The target is a DNA transformation protein from Betaproteobacteria.

Target sequence: MTRQDHNFADYCCELLAPTVGACRWRRMFGGYGISTGGLTFALVIDELLYLKTDAQSEAAWREAGCSPFTYASRGRQVKLNYHSAPPEAMESSAAMAAWARLALDCALRVQAARSRPRLPREDDMGGRKAREAGQGPGKRIRRAGPPGG

Starting binder sequence: QFKLDPSDSKKEKIETLNAQIEFVDGLLDKLYAAGDPKDKKLIAELESKKRGYEFLLNEVKNQ

Computed backbone of the complex, before any changes:
């Protein structure tokens, strides 16, 4: 019988939460996704923690010797924008803090790029439900997420 | 193999399926950008998985 071992995911959430706030894990493709406020910023796969990266932050991870997460199937490989946490970051929440912040900031940048973060304050005058007027002109609008269901 | 937990709430099931779809989309985005013909079968497999998750998501939303 295969034991689903989420004890490591629990530990990862404990390390991350002091920096990013309450964390939740959920089962995902081959492991666990970790989110805060519904925003996914980390993965746990094969008892390794991977933190979200982008072009802006990737150099810090690479210089620390961290490896990108690589998905492999059918003899092919795909590198995702996540890198393994440095071993020293796994020792305490204090050691994790800077890395967790980089990952959260990356996730927030991706979220902001998909939509304008906010419109002028939602006033009581908006009783006509016109609250979702957003969009940043000049931003590339790419629907990468799943369709709303 | 991925399966929804029957004891999860409707909201939890939707969140789990959205996370699965987001993960698969992340893979597909990388493969589309690379444009390598050798990835064609992997792309088709992932697209098929995504369609399956989307079908389940619609089913859960209509409960």
């Amino acid at each position: 019988m295969t034991r689903q071992d989420h004890n490591f995911a629990d530990y990862c959430c404990e390390l991350l939460a002091p920096t990013v706030g309450a964390c939740r894990w959920r089962r995902m493709f081959g492991g666990y996704g970790i989110s805060t406020g519904g925003l996914t910023f980390a993965l746990v796969i094969d008892e390794l923690l991977y933190l979200k990266t982008d072009a802006q932050s990737e150099a810090a991870w690479r210089e620390a010797g961290c490896s990108p997460f690589t998905y492999a199937s059918r003899g092919r490989q795909v590198k995702l924008n996540y890198h393994s946490a440095p071993p020293e970051a796994m020792e305490s929440s204090a050691a994790m803090a800077a890395w967790a912040r980089l990952a959260l900031d990356c996730a927030l940048r991706v979220q902001a790029a998909r939509s304008r973060p906010r419109l002028p304050r939602e006033d009581d005058m908006g009783g006509r439900k016109a609250r979702e007027a957003g969009q940043g002109p000049g931003k590339r609008i790419r629907r990468a997420g799943p369709p709303g269901g | 193999q991925f399966k929804l937990d029957p004891s999860d709430s409707k909201k939890e099931k939707i969140e789990t399926l959205n996370a699965q779809i987001e993960f698969v989309d992340g893979l597909l985005d990388k493969l589309y950008a690379a444009g390598d013909p050798k990835d064609k079968k992997l792309i088709a497999e992932l697209e098929s998985k995504k369609r399956g998750y989307e079908f389940l998501l619609n089913e859960v939303k209509n409960q």

All structures and binding effects described here are computed predictions, not measurements.

## Design 1: positions 46 and 49

Leu46Glu and Lys49Arg, both in the binder's second helix, together increase predicted affinity over the starting design. Local contacts do not explain this: residue 46 only grazes target Tyr71 before and after, and residue 49 has no lasting partner. The binder shifts, however, so that its Glu22 gains a salt bridge to target Lys52 and its Glu15 meets target Gly38, while its Leu31 loosens from target Val78. Both changes are carried forward.

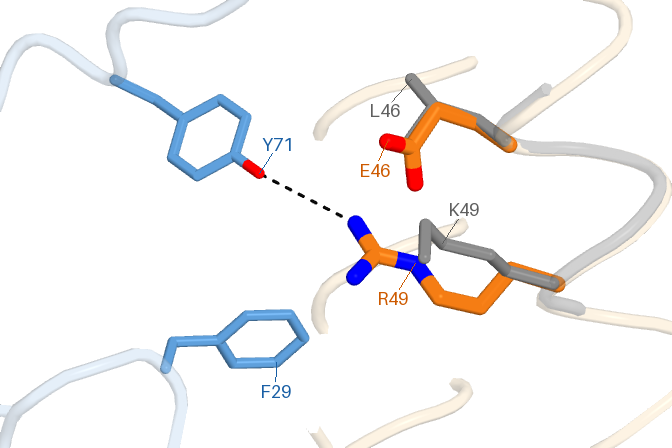
Leu46Glu and Lys49Arg near target Phe29 and Tyr71, with the old binder overlaid on the new pose, old side chains gray, new ones orange and target residues blue. The close-ups each come from a single predicted structure, whose polar contacts are dashed; the discussion ignores those that don't recur across predictions.

## Design 2: position 27

Leu27Asp, in the first helix, is strongly disfavored by the calculation. The leucine rests against target Tyr71, Val78 and Leu80, whereas the variant cannot be placed reliably. A short, charged side chain probably suits this largely nonpolar patch poorly.

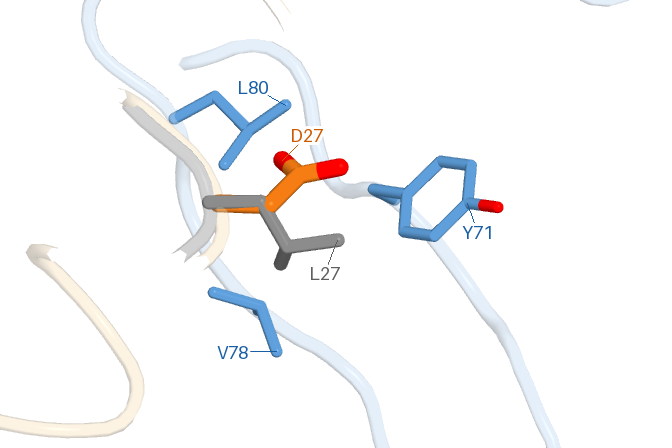
Leu27Asp overlaid on the earlier pose, with target Tyr71, Val78 and Leu80.

## Design 3: positions 23 and 41

With Phe23Trp and Lys41Leu, predicted affinity decreases sharply. In the running best, Phe23 sits among target Phe29, Leu43, Phe69, Tyr71 and Leu80, and Lys41 lies near the like charge of target Arg74. Although that possible repulsion is removed, no dependable complex emerges. Tryptophan may be too bulky, but the two effects cannot be separated.

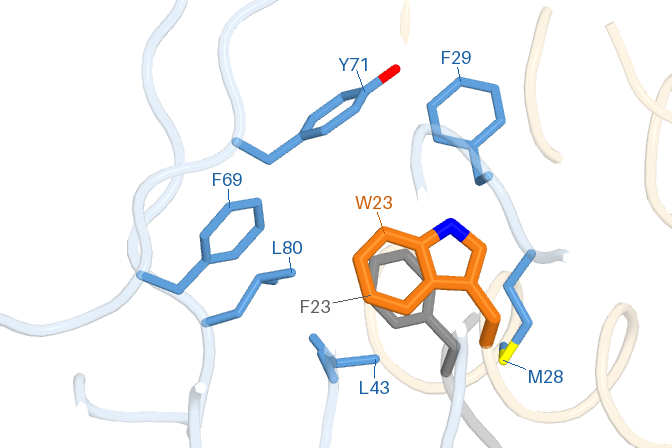
Phe23Trp among target Met28, Phe29, Leu43, Phe69, Tyr71 and Leu80.

## Design 4: positions 22 and 46

Glu22Asn with Glu46Asp is predicted to diminish binding greatly, and the binder's placement becomes uncertain. Glu22 pairs with target Lys52, while Glu46 hardly reaches target Tyr71. Neutral asparagine cannot form a salt bridge, making position 22 the likelier, though unproven, cause.

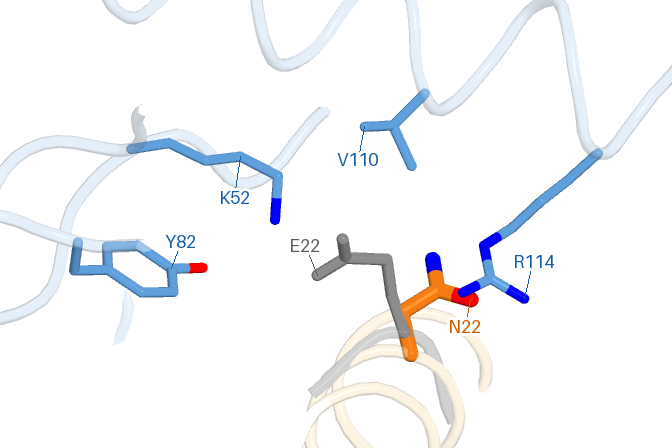
Glu22Asn beside target Lys52, Tyr82, Val110 and Arg114.

## Design 5: position 23

Phe23Arg alone brings a large decrease in predicted affinity. The phenyl ring's packing in the target's hydrophobic cluster gives way to an unresolved binding mode, plausibly because arginine is costly to strip of water and bury there.

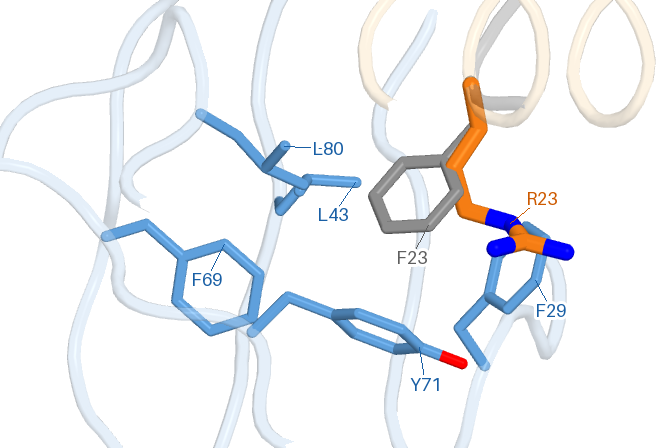
Phe23Arg overlaid on the earlier pose, with target Phe29, Leu43, Phe69, Tyr71 and Leu80.

## Design 6: position 22

Glu22Asp is predicted to boost binding. Aspartate keeps the salt bridge to target Lys52 and adds one to target Arg114. Shortening the side chain by a methylene group apparently positions its charge to serve both partners. This design becomes the running best.

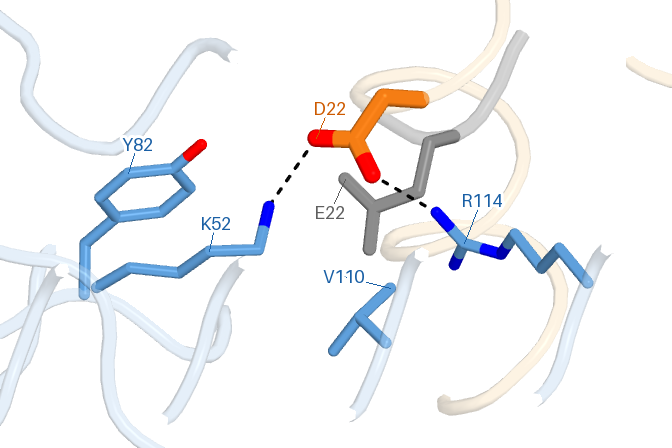
Glu22Asp beside target Lys52, Tyr82, Val110 and Arg114.

## Design 7: position 31

The calculation strongly disfavors Leu31Asp. Leu31 only brushes target Arg76 and Val78, so lost contacts hardly explain why the variant has no reliable pose. Aspartate, a poor helix former, may instead disturb the binder's own fold.

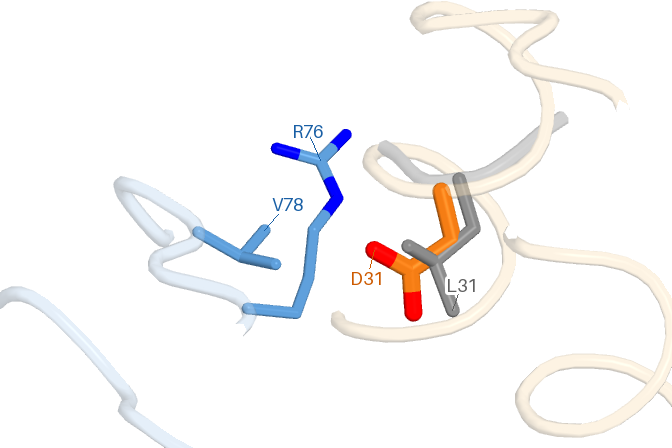
Leu31Asp overlaid on the earlier pose, with target Arg76 and Val78.

## Design 8: positions 15 and 32

Glu15Ala and Tyr32Glu together decrease predicted affinity markedly. Glu15 forms a salt bridge with target Arg26 and lies against Gly38, whereas alanine scarcely reaches either. Binder Thr16 also loses its packing against that arginine. Residue 32 has no persistent target contact in either form, so the lost salt bridge is the more visible explanation, though an effect of Tyr32Glu cannot be excluded.

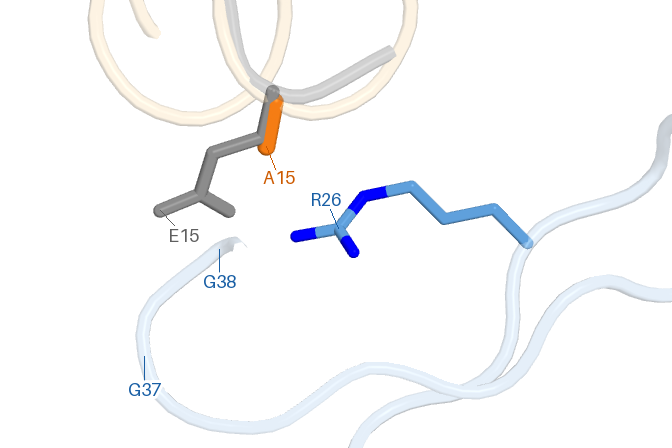
Glu15Ala near target Arg26, Gly37 and Gly38.

## Design 9: positions 26 and 27

Combining Gly26Gln with Leu27Met is predicted to diminish binding severely, leaving no trustworthy arrangement. Gly26 lightly touches target Leu80 and Arg114, and Leu27 covers the target patch around Val78. Glutamine might crowd the interface, or flexible methionine might fit less snugly than leucine.

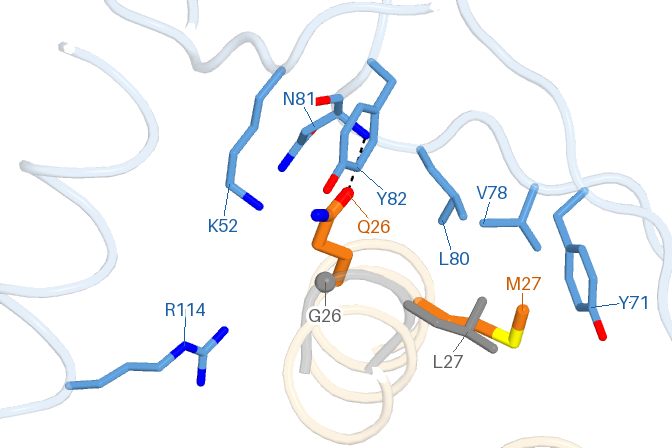
Gly26Gln and Leu27Met with target residues including Tyr71, Val78, Leu80 and Arg114.

## Design 10: positions 12 and 25

The pair Glu12Leu and Asp25Glu is heavily disfavored by the calculation. In the running best, Glu12 forms a salt bridge with target Arg24, and Asp25 both packs and pairs with target Arg114. The variant's contacts cannot be assigned. Leucine removes one charge and glutamate extends the reach of another, and either could matter.

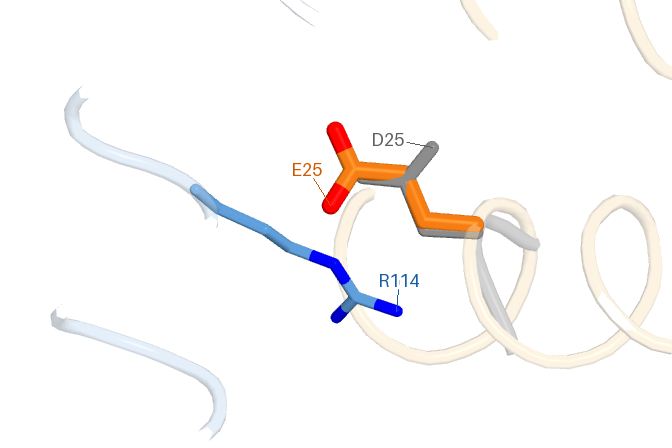
Asp25Glu overlaid on the earlier pose, with target Arg114.

## Design 11: positions 23 and 45

When Phe23Trp accompanies Glu45Ile, predicted affinity decreases steeply and the docking is uncertain. Phe23 occupies the target's hydrophobic cluster, while Glu45, in the second helix, makes a salt bridge to target Arg74 that isoleucine cannot replace. Both tryptophan designs fare badly, suggesting a poor fit for the larger ring, although neither isolates it.

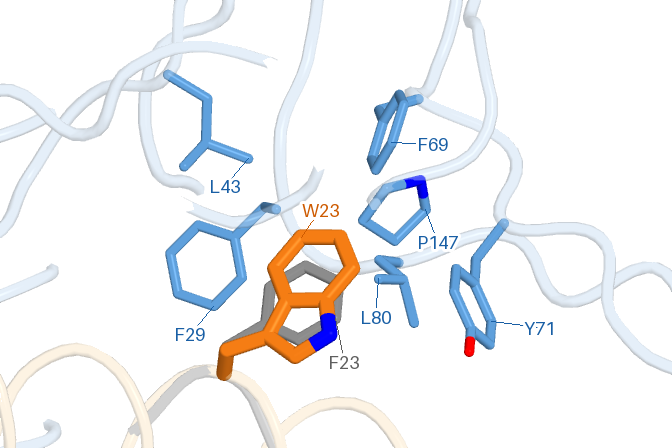
Phe23Trp overlaid on the earlier pose, with target residues including Phe29, Phe69, Tyr71 and Leu80.

## Design 12: positions 19 and 23

Ala19Tyr plus Phe23Ile is predicted to diminish binding substantially. Ala19 contacts target Met28, one helical turn from binder Phe23, and no convincing pose survives their replacement. Tyrosine may be too large for its site, or isoleucine may fail to reproduce the ring's packing against the target's aromatic residues.

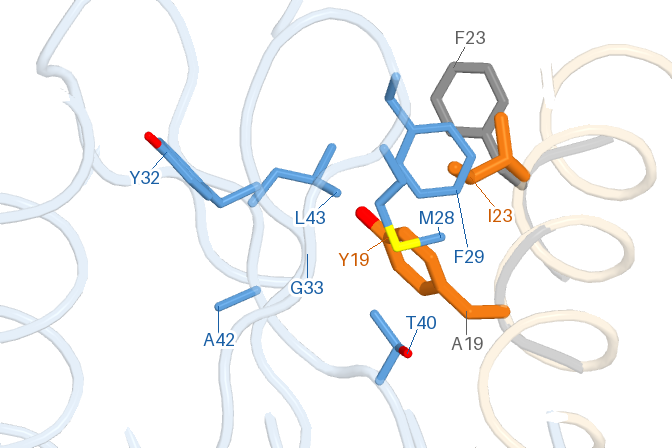
Ala19Tyr and Phe23Ile overlaid on the earlier pose, with target residues including Met28, Phe29 and Leu43.

## Design 13: positions 31 and 39

Leu31Asn and Asp39Ile are, in combination, strongly disfavored by the calculation. Leu31 is peripheral, but Asp39, in the second helix, lies against target Arg76 and pairs with its charge. The variant has no well-defined complex, which could reflect that missing salt bridge, another polar replacement of Leu31, or both.

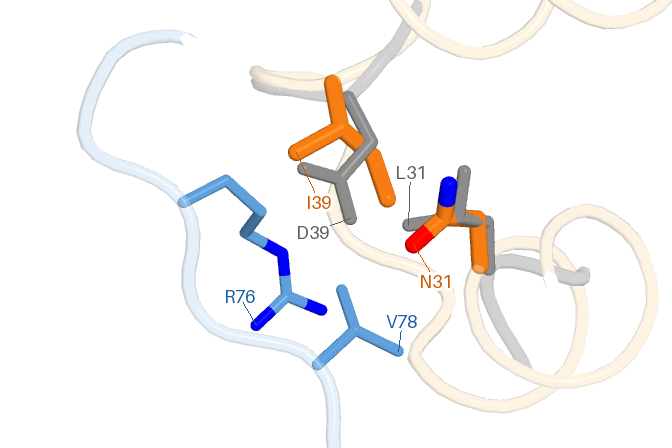
Leu31Asn and Asp39Ile overlaid on the earlier pose, with target Arg76 and Val78.

## Design 14: positions 12 and 33

Glu12Ser with Ala33Asn produces a large decrease in predicted affinity and leaves the pose in doubt. Serine cannot preserve the salt bridge from Glu12 to target Arg24. Because Ala33 makes no consistent target contact, suspicion falls on position 12, though asparagine could also weaken the helix.

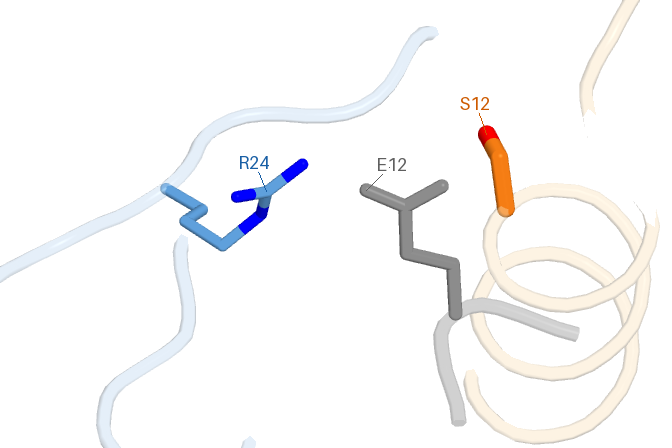
Glu12Ser beside target Arg24.

## Design 15: positions 12 and 45

Together, Glu12Tyr and Glu45Asp are predicted to diminish binding greatly. The glutamates pair with target Arg24 and Arg74, respectively, and the variant cannot be positioned with confidence. Tyrosine lacks the charge, while aspartate keeps it at shorter reach. Each design replacing Glu12 fares poorly, which points to a role for that acid, although each carries a second change.

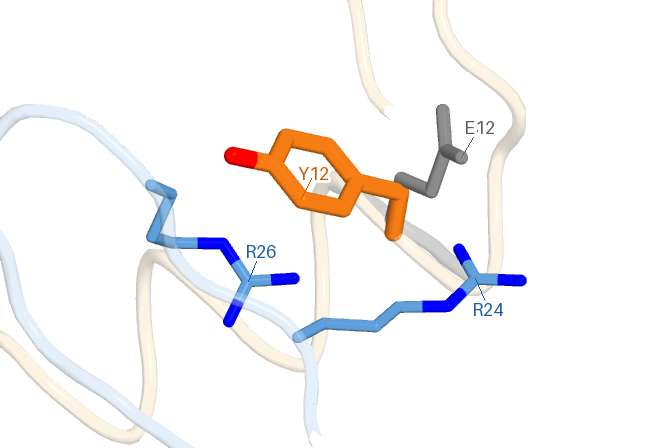
Glu12Tyr overlaid on the earlier pose, with target Arg24 and Arg26.

## Design 16: positions 19 and 20

With Ala19Ile and Gln20Asn, predicted affinity increases. Where alanine meets only target Met28, isoleucine also reaches Arg26, Gly33 and Ser35. Residue 20 trades packing against target Phe29 for contact with Met28 and a hydrogen bond to the backbone of target Arg27. Binder Glu12 and Glu15 now pack against target Arg26, the latter leaving Gly38, and binder Asp22 meets target Thr40. Fuller coverage of the target's strands probably explains the gain, though neither change can be credited alone. Both are kept.

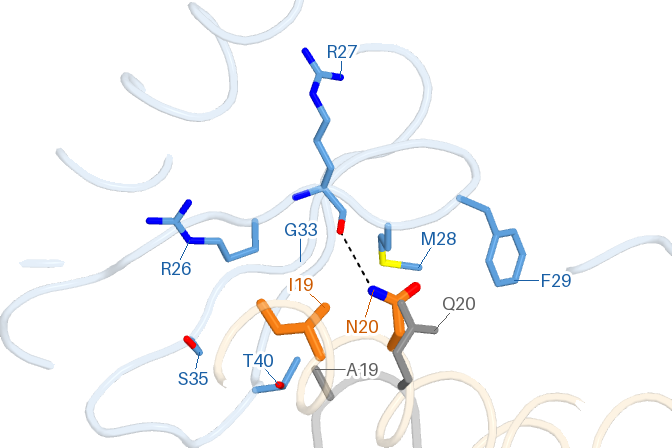
Ala19Ile and Gln20Asn with target Arg26, Arg27, Met28, Phe29, Gly33, Ser35 and Thr40.

## The final design and the target's preferences

Design 16 is the overall best, with predicted binding far stronger than at the start and a confidently modelled interface. It carries Ala19Ile, Gln20Asn, Glu22Asp, Leu46Glu and Lys49Arg.

Final binder sequence: QFKLDPSDSKKEKIETLNINIDFVDGLLDKLYAAGDPKDKKLIAEEESRKRGYEFLLNEVKNQ

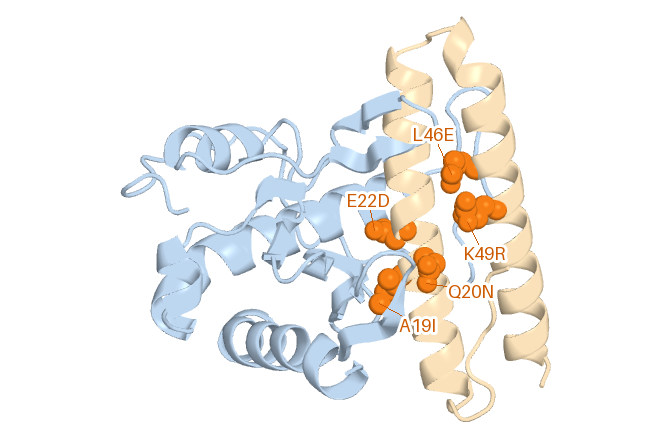
The final complex, with the target pale blue, the binder pale orange and side chains that differ from the start as orange spheres.

The predictions favor a first helix with a hydrophobic center: Phe23 in the cluster around target Phe69, Leu27 against target Tyr71, Val78 and Leu80, and Ile19 over target Met28, accompanied by Asn20 and its hydrogen bond to the target backbone.

Around that center, they favor acids facing the target's basic residues. Binder Glu12 and Glu15 engage target Arg24 and Arg26. Aspartate, preferred to glutamate at position 22, bridges target Lys52 and Arg114, and binder Asp25 and Asp29 also pair with that arginine. From the second helix, Asp39 and Glu45 meet target Arg76 and Arg74.

The clearest changes to avoid are arginine at position 23 and aspartate at 27 or 31, each disfavored alone. With less certainty, since the evidence comes from paired changes, the predictions also argue against removing the salt-bridging acids, replacing Phe23 with tryptophan or isoleucine, or enlarging Gly26.